Engineer: The target is a DUF4313 domain-containing protein from Bacillaceae.

Target sequence: MQIYFSPEFMNENAQVLNIVTDDNKPVGYMAFLMEETKKKMYVYGQLEEEGVYEDFKDLVKPYLQGLTKLKPGLEVFSYLTVGGKKIELEAKKKEEE

Starting minibinder: QRARLYRRLRERLERRGYETYVSLEVLDRISRVVEALPEEDEEEREHLETLREILLDAFEKSDAPYLREVAAFFREQ

Structure prediction before any mutation:
């Protein structure tokens, strides 16, 4: 199932994005917030259902990687839930270096 | 009482044609998560409180009146 970001609010420090299907049905949301002077980014997200969890990771990981590549040394805190249960993105292992 | 005020705000915004439930819901959900965190999760609480504050500040400075109204609601708590 294809899912997409649909912006609700965006500026240079904060983004609130709906997550929707092809049919424009909401399945969750994300907030990406930045404290650039402290080199921190905060990610909050919620998915309503587990059925799109893999698609959710495929949407979010490249987006985060793109944001962090432009600002080296940026520490990312994330709080992501599916059905009310906290989950982890698998971004802790580095293969290159 | 806060639940009633939240619901009235959401309904008023929707009637004005604002599609704002996500902006309101994000702040509400973050606040509820912070309130429910165990005391030993201090770092997580601090991060979520910082996240909430950044979002509130961004909404307060927004050109969109409904976002400023949403932020004011949570600042009054």
């Amino acid at each position: 199932m294809q899912i997409y970001f649909s912006p609700e609010f965006m500026n240079e420090n904060a983004q609130v994005l709906n997550i929707v299907t092809d049919d424009n049905k909401p399945v969750g949301y994300m907030a990406f917030l930045m404290e650039e002077t402290k080199k921190k980014m905060y990610v909050y997200g919620q998915l309503e259902e587990e059925g799109v969890y893999e698609d959710f990771k495929d949407l979010v990981k490249p987006y985060l990687q793109g944001l962090t590549k432009l600002k080296p040394g940026l520490e990312v805190f994330s709080y992501l839930t599916v059905g009310g249960k906290k989950i982890e993105l698998e971004a802790k292992k580095k293969e290159e270096e | 009482q806060r639940a009633r005020l939240y619901r009235r705000l959401r309904e008023r915004l929707e009637r004005r044609g604002y599609e704002t439930y996500v902006s309101l819901e994000v702040l509400d959900r973050i606040s509820r998560v912070v309130e429910a965190l165990p005391e030993e999760d201090e770092e997580e609480r601090e991060h979520l409180e910082t996240l909430r504050e950044i979002l509130l500040d961004a909404f307060e400075k927004s050109d969109a009146p409904y976002l400023r109204e949403v932020a004011a609601f949570f600042r009054e708590q």

Analyst: Every structure and effect on binding here is a computed estimate, presumably reasonable but not measured.

Engineer: What do V22→L and L67→S do to the starting binder?

Analyst: Together they are predicted to weaken binding. In helix 2, leucine keeps valine's contacts with target N18 and Y29 and also reaches E8 and V16. In helix 4, serine gives up leucine's contact with target F9. Losing that hydrophobic cover may be the cost, but neither replacement is isolated. The starting design remains the incumbent.

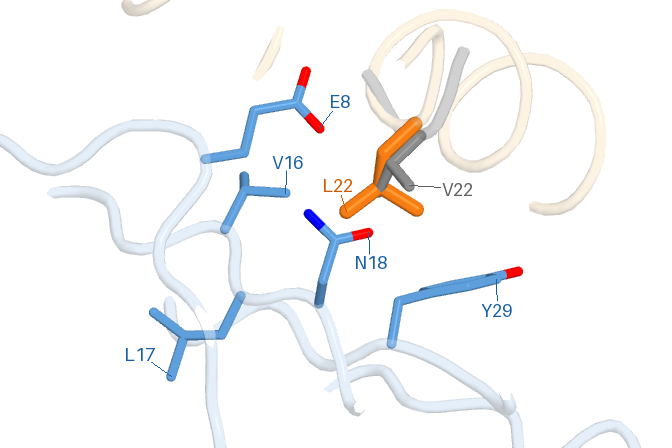
V22→L, with the old side chain gray, the new one orange, and target E8, V16, N18 and Y29 blue. These views use one predicted model apiece and draw its polar contacts as dashes; some don't hold up in repeat predictions, and the text doesn't count them.

Engineer: What about E44→V in helix 3?

Analyst: It is predicted to be harmless, with no gain, so the incumbent stays. Valine loses the salt bridge to target K86 but still rests against F77 and Y79. That suggests the charge is dispensable while contact with those rings survives.

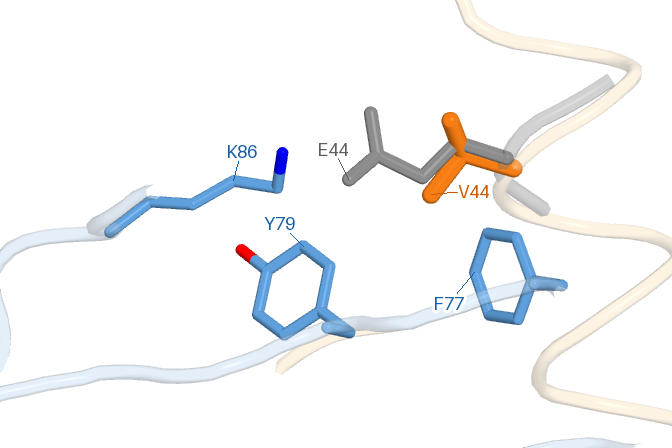
E44→V beside target F77, Y79 and K86.

Engineer: And I54→G, further along that helix?

Analyst: That is a predicted gain, and the design becomes the incumbent. Isoleucine lies against target L33, E35 and Y42, whereas glycine only grazes L33. Meanwhile, binder L51 picks up target F32 and V43. Removing bulk may let the helix settle better against the target's strands, although binder L55 loses some packing.

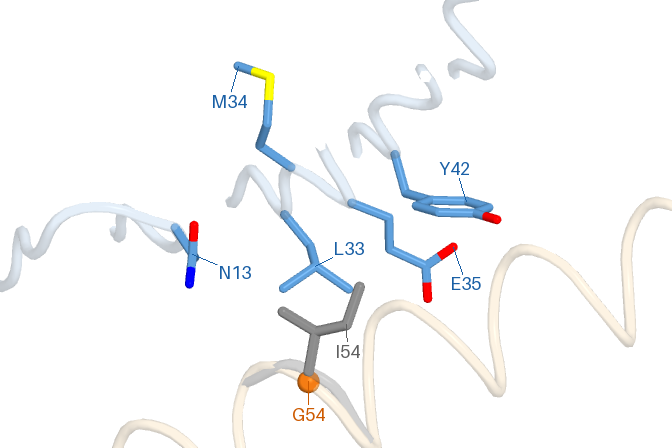
I54→G with target L33, E35 and Y42.

Engineer: How does a design with T20→K, E44→A and L51→E fare?

Analyst: It is strongly disfavored by the calculation. No reliable bound arrangement emerges, so the new contacts are unknown. In the incumbent, binder T20 skims target E8, binder E44 meets target Y79 and K86, and binder L51 sits among target F32, L33, Y42, V43 and Y44. Burying a charge in that hydrophobic patch is a plausible cause, though the other replacements may contribute.

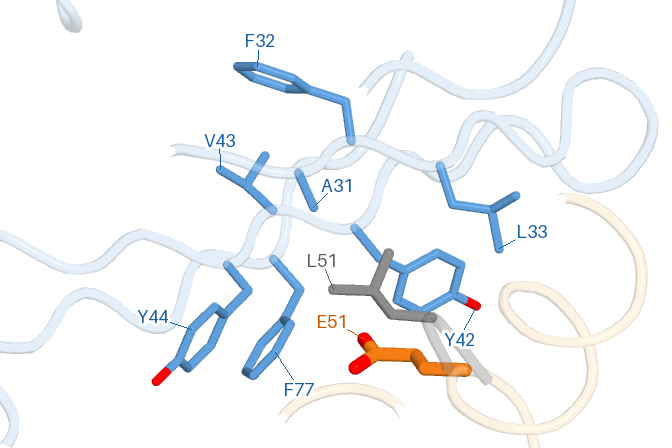
L51→E laid onto the earlier design's pose, with target F32, L33, Y42, V43 and Y44.

Engineer: Suppose helix 3 takes L51→G and A58→S.

Analyst: The result is a large predicted loss. Glycine makes a backbone hydrogen bond to target Y44 but surrenders all of leucine's packing. Serine touches target F9 just as alanine does, so the emptied space at binder position 51 is the likelier explanation.

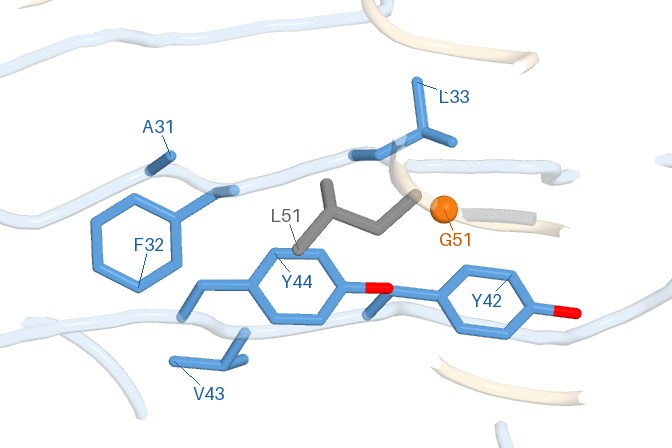
L51→G facing target F32, L33, Y42, V43 and Y44.

Engineer: What does E19→K do, in the loop before helix 2?

Analyst: Predicted binding is about the same, and the replacement is not kept. Glutamate only brushes target E8 and lysine finds no lasting partner, so this position probably lies too far out for its charge to matter.

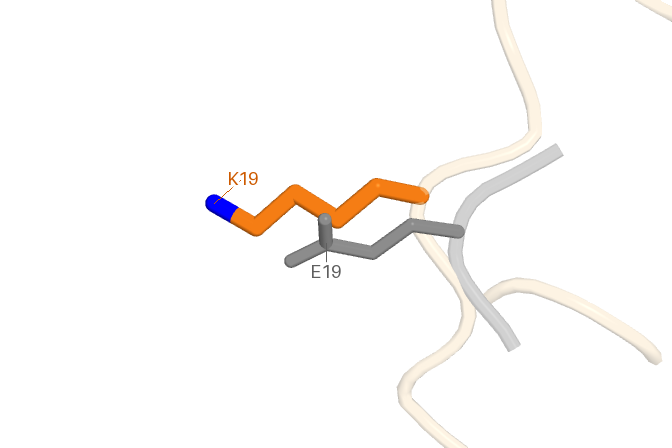
E19→K, with no target residue near enough to draw.

Engineer: How about V33→F with L55→M?

Analyst: The calculation disfavors the pair. In helix 2, phenylalanine contacts target Y44 in place of valine's partner, Y79. In helix 3, methionine presses against target A14, F32 and L33, in a region leucine only skims. The added contacts don't explain the loss, and either replacement could be responsible.

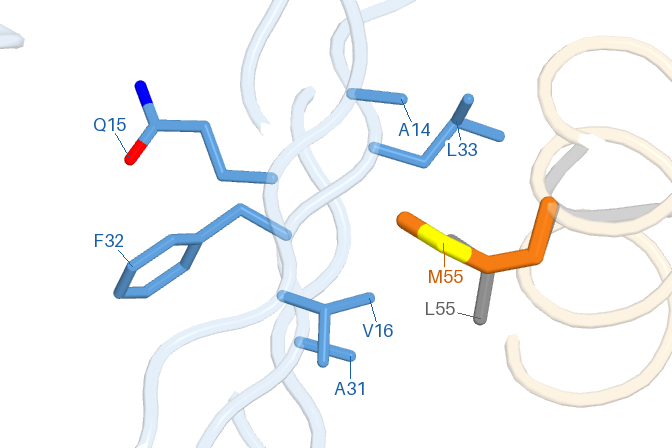
L55→M near target A14, V16, A31, F32 and L33.

Engineer: And R29→K together with L51→S?

Analyst: That design is predicted to bind more weakly. Lysine in helix 2 retains arginine's contact with target Y44, adding Y79 and a hydrogen bond to T81. Serine, however, keeps only target Y42 from leucine's patch, and binder E44 loses its salt bridge. A small polar side chain probably fills position 51 poorly.

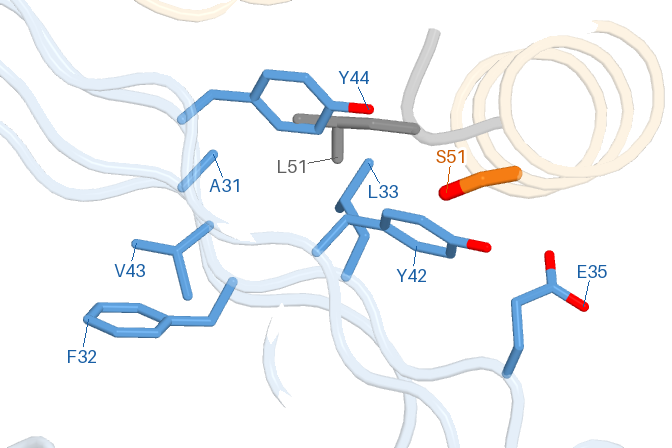
L51→S with target F32, L33, Y42, V43 and Y44.

Engineer: What comes of L48→M and L67→F?

Analyst: They are predicted to be neutral, leaving the incumbent in place. Methionine in helix 3 adds target Y44 to leucine's contact with Y79, and phenylalanine in helix 4 adds target E8 to F9. Both positions seem to tolerate another hydrophobic side chain without profiting from its reach.

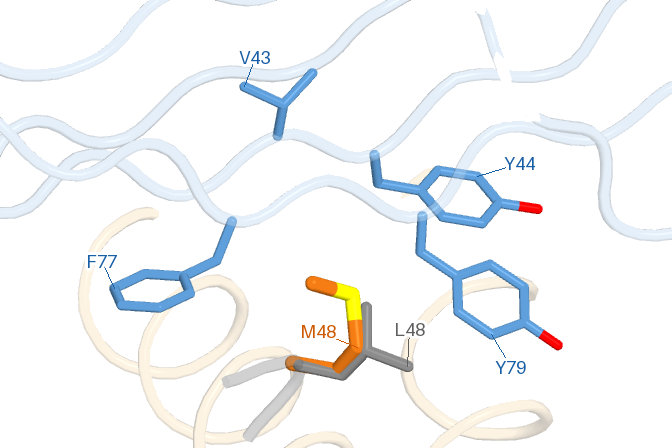
L48→M beside target Y44, F77 and Y79.

Engineer: What happens with Y21→L, V22→A and V33→T?

Analyst: They are predicted to strengthen binding, and join G54 in the new incumbent. In the loop, leucine lightly touches target E8 and N18, where tyrosine has no stable contact. Alanine keeps valine's packing against target N18 and Y29, while its backbone hydrogen bonds to E8 and N18. Threonine holds on to target Y79 and adds a hydrogen bond to Y44.

Binder T20 now also hydrogen bonds to target N18. A smaller residue at 22 may let the start of helix 2 approach these polar partners, but the credit belongs to the set.

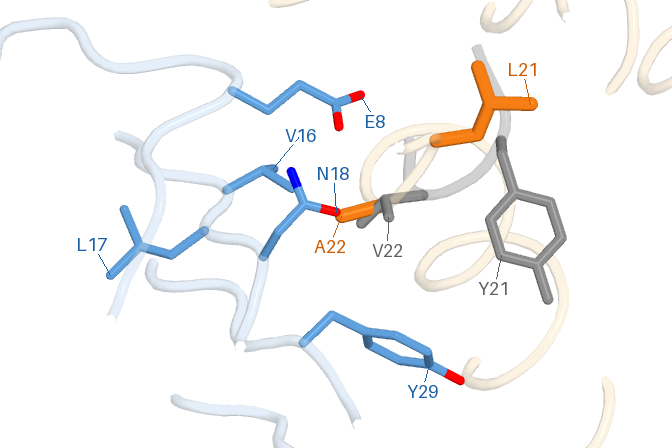
V22→A and Y21→L with target E8, V16, N18 and Y29.

Engineer: What does T20→N do on that background?

Analyst: It makes no appreciable predicted difference, so threonine stays. Asparagine still lies against target N18 and hydrogen bonds to it, now through the backbone, which may be an adequate substitute.

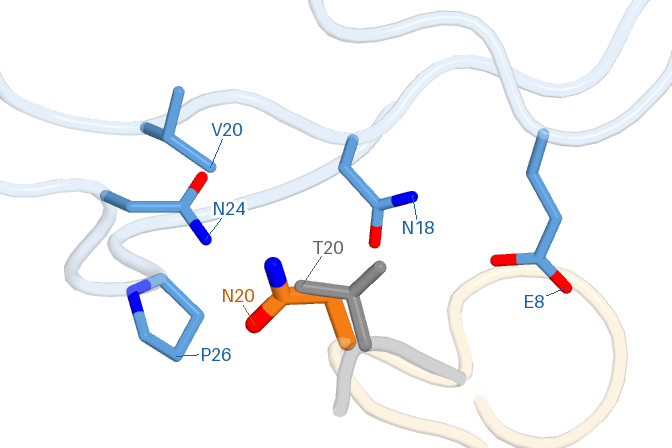
T20→N near target E8, N18, N24 and P26.

Engineer: And the combination E11→A, E19→R and T20→S?

Analyst: The calculation puts it level with the incumbent, which stands. Position 11 in helix 1 has no persistent target contact either way. Arginine drops glutamate's faint touch on target N24, and serine preserves threonine's hydrogen bond to target N18 without the packing. Several small polar residues appear acceptable at 20.

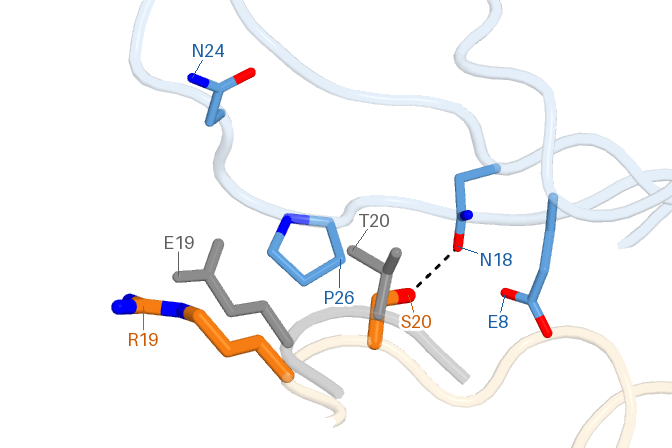
T20→S and E19→R with target E8, N18, N24 and P26.

Engineer: What about T33→V and V34→I in helix 2?

Analyst: They are predicted to be harmless but are not adopted. Valine keeps the contact with target Y79 and loses the hydrogen bond to Y44, while binder position 34 has no steady partner before or after. That hydrogen bond therefore seems inessential, and may not account for the earlier gain.

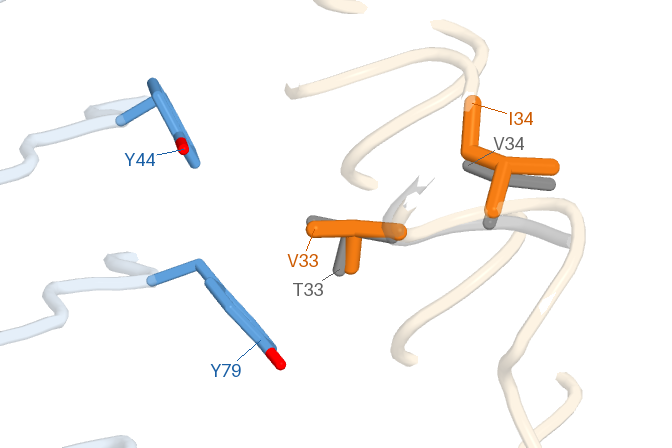
T33→V and V34→I with target Y44 and Y79.

Engineer: How do E25→D and L67→H turn out?

Analyst: The pair is favored by the calculation and enters the incumbent. Aspartate in helix 2 lies against target Y29, as glutamate does. Histidine keeps leucine's contact with target F9 and adds E8, while neighboring binder Y66 gains packing and a hydrogen bond with that same glutamate. A polar ring may suit this mixed aromatic and acidic spot. Still, phenylalanine reaches the same residues in a design with no gain, and aspartate's share is unknown.

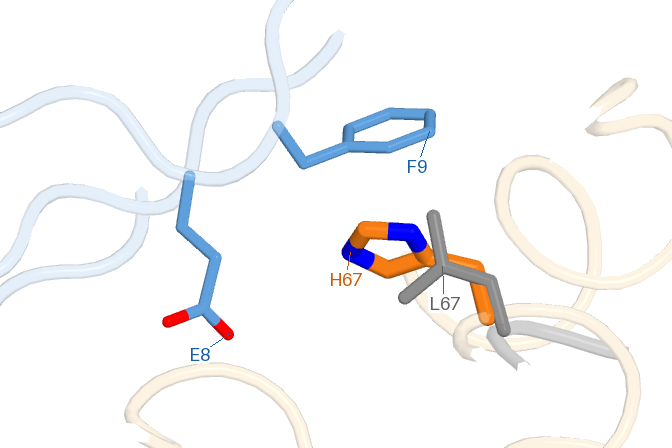
L67→H beside target E8 and F9.

Engineer: What follows from R29→K with L55→E?

Analyst: A large predicted loss, with no dependable placement of the binder. In the incumbent, arginine lies along target Y29 and Y44, and leucine meets target A31. Lysine at 29 still reaches Y44 in an earlier design, so I suspect the charge placed against a nonpolar surface at 55, though the effects aren't separated.

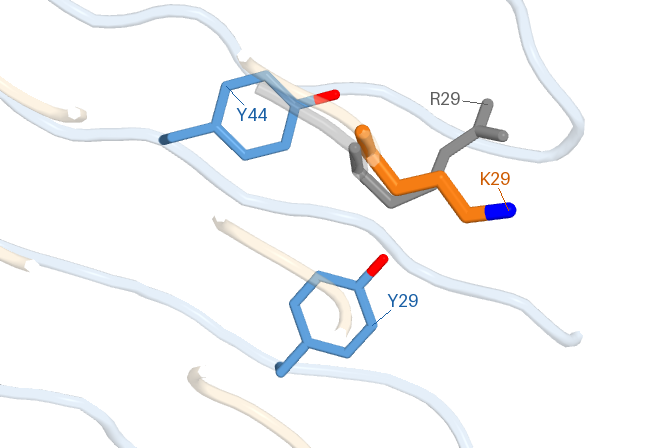
R29→K laid onto the earlier design's pose, with target Y29 and Y44.

Engineer: And T20→S, L21→Y and E44→A?

Analyst: Together they are predicted to be harmful. Serine hydrogen bonds to target E8 and N18 but lacks threonine's packing against N18 and P26. Tyrosine makes a backbone hydrogen bond to target E8, which leucine only grazes. Alanine loses both target Y79 and the K86 salt bridge. Since the tolerated valine at 44 keeps Y79, that ring contact may matter, but the loop replacements could also contribute.

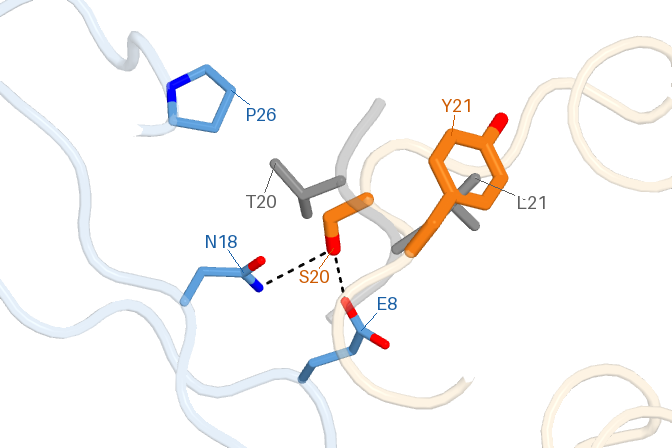
T20→S and L21→Y near target E8, N18 and P26.

Engineer: What do R29→I and L51→F do?

Analyst: They bring a predicted loss. Isoleucine keeps target Y44 but loses arginine's contact with Y29. Phenylalanine adds target A31 and F32 to leucine's partners, yet binder I30 and T33 lose, respectively, packing and a hydrogen bond with target Y44. The larger ring may nudge helix 2 away, or the shorter residue at 29 may be responsible.

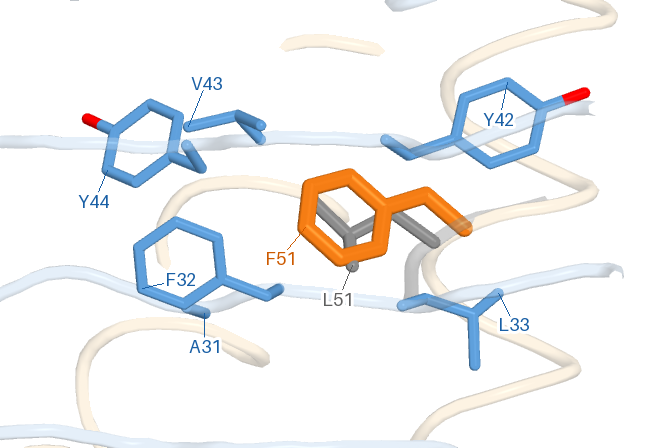
L51→F among target A31, F32, L33, Y42, V43 and Y44.

Engineer: Which design is best overall?

Analyst: The incumbent carrying Y21→L, V22→A, E25→D, V33→T, I54→G and L67→H. The calculation strongly favors it over the start, and its interface is predicted with confidence.

Final sequence: QRARLYRRLRERLERRGYETLASLDVLDRISRTVEALPEEDEEEREHLETLREGLLDAFEKSDAPYHREVAAFFREQ

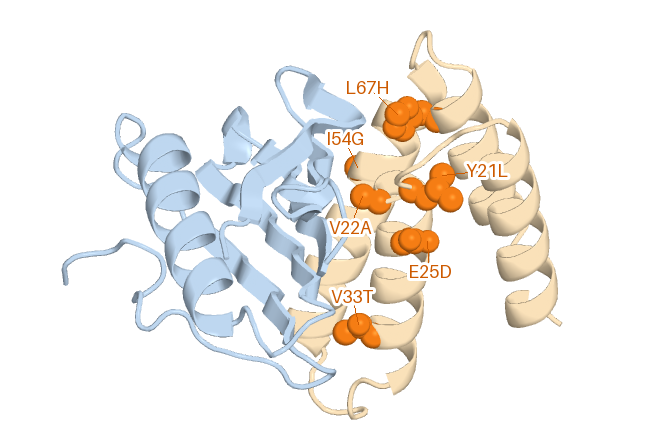
The final complex, with the target pale blue, the binder pale orange, and side chains that differ from the start as orange spheres.

Engineer: What does this target want from a binder?

Analyst: The predictions favor hydrophobic side chains fitted against its strands. Binder L51 is central, meeting target L33, Y42, V43 and Y44, with binder L48 and L55 alongside. In helix 2, binder V26, R29, I30 and a threonine or valine at 33 cover target Y29, Y44 and Y79. Glycine is preferred to isoleucine at 54, the only gain traced to a single replacement. Position 44 seems to need enough side chain to reach target Y79, with charge optional.

Around target E8 and N18, the favored designs offer hydrogen bonds from a small polar residue at 20, the backbone of A22, and S23 and Y66. Binder A58, F59 and H67 cover target F9.

The predictions argue against charge at 51 or 55, shrinking or enlarging L51, and giving up the contacts at 44 or 67, though each warning comes from combined replacements. Extra contacts alone are no assurance of a predicted gain.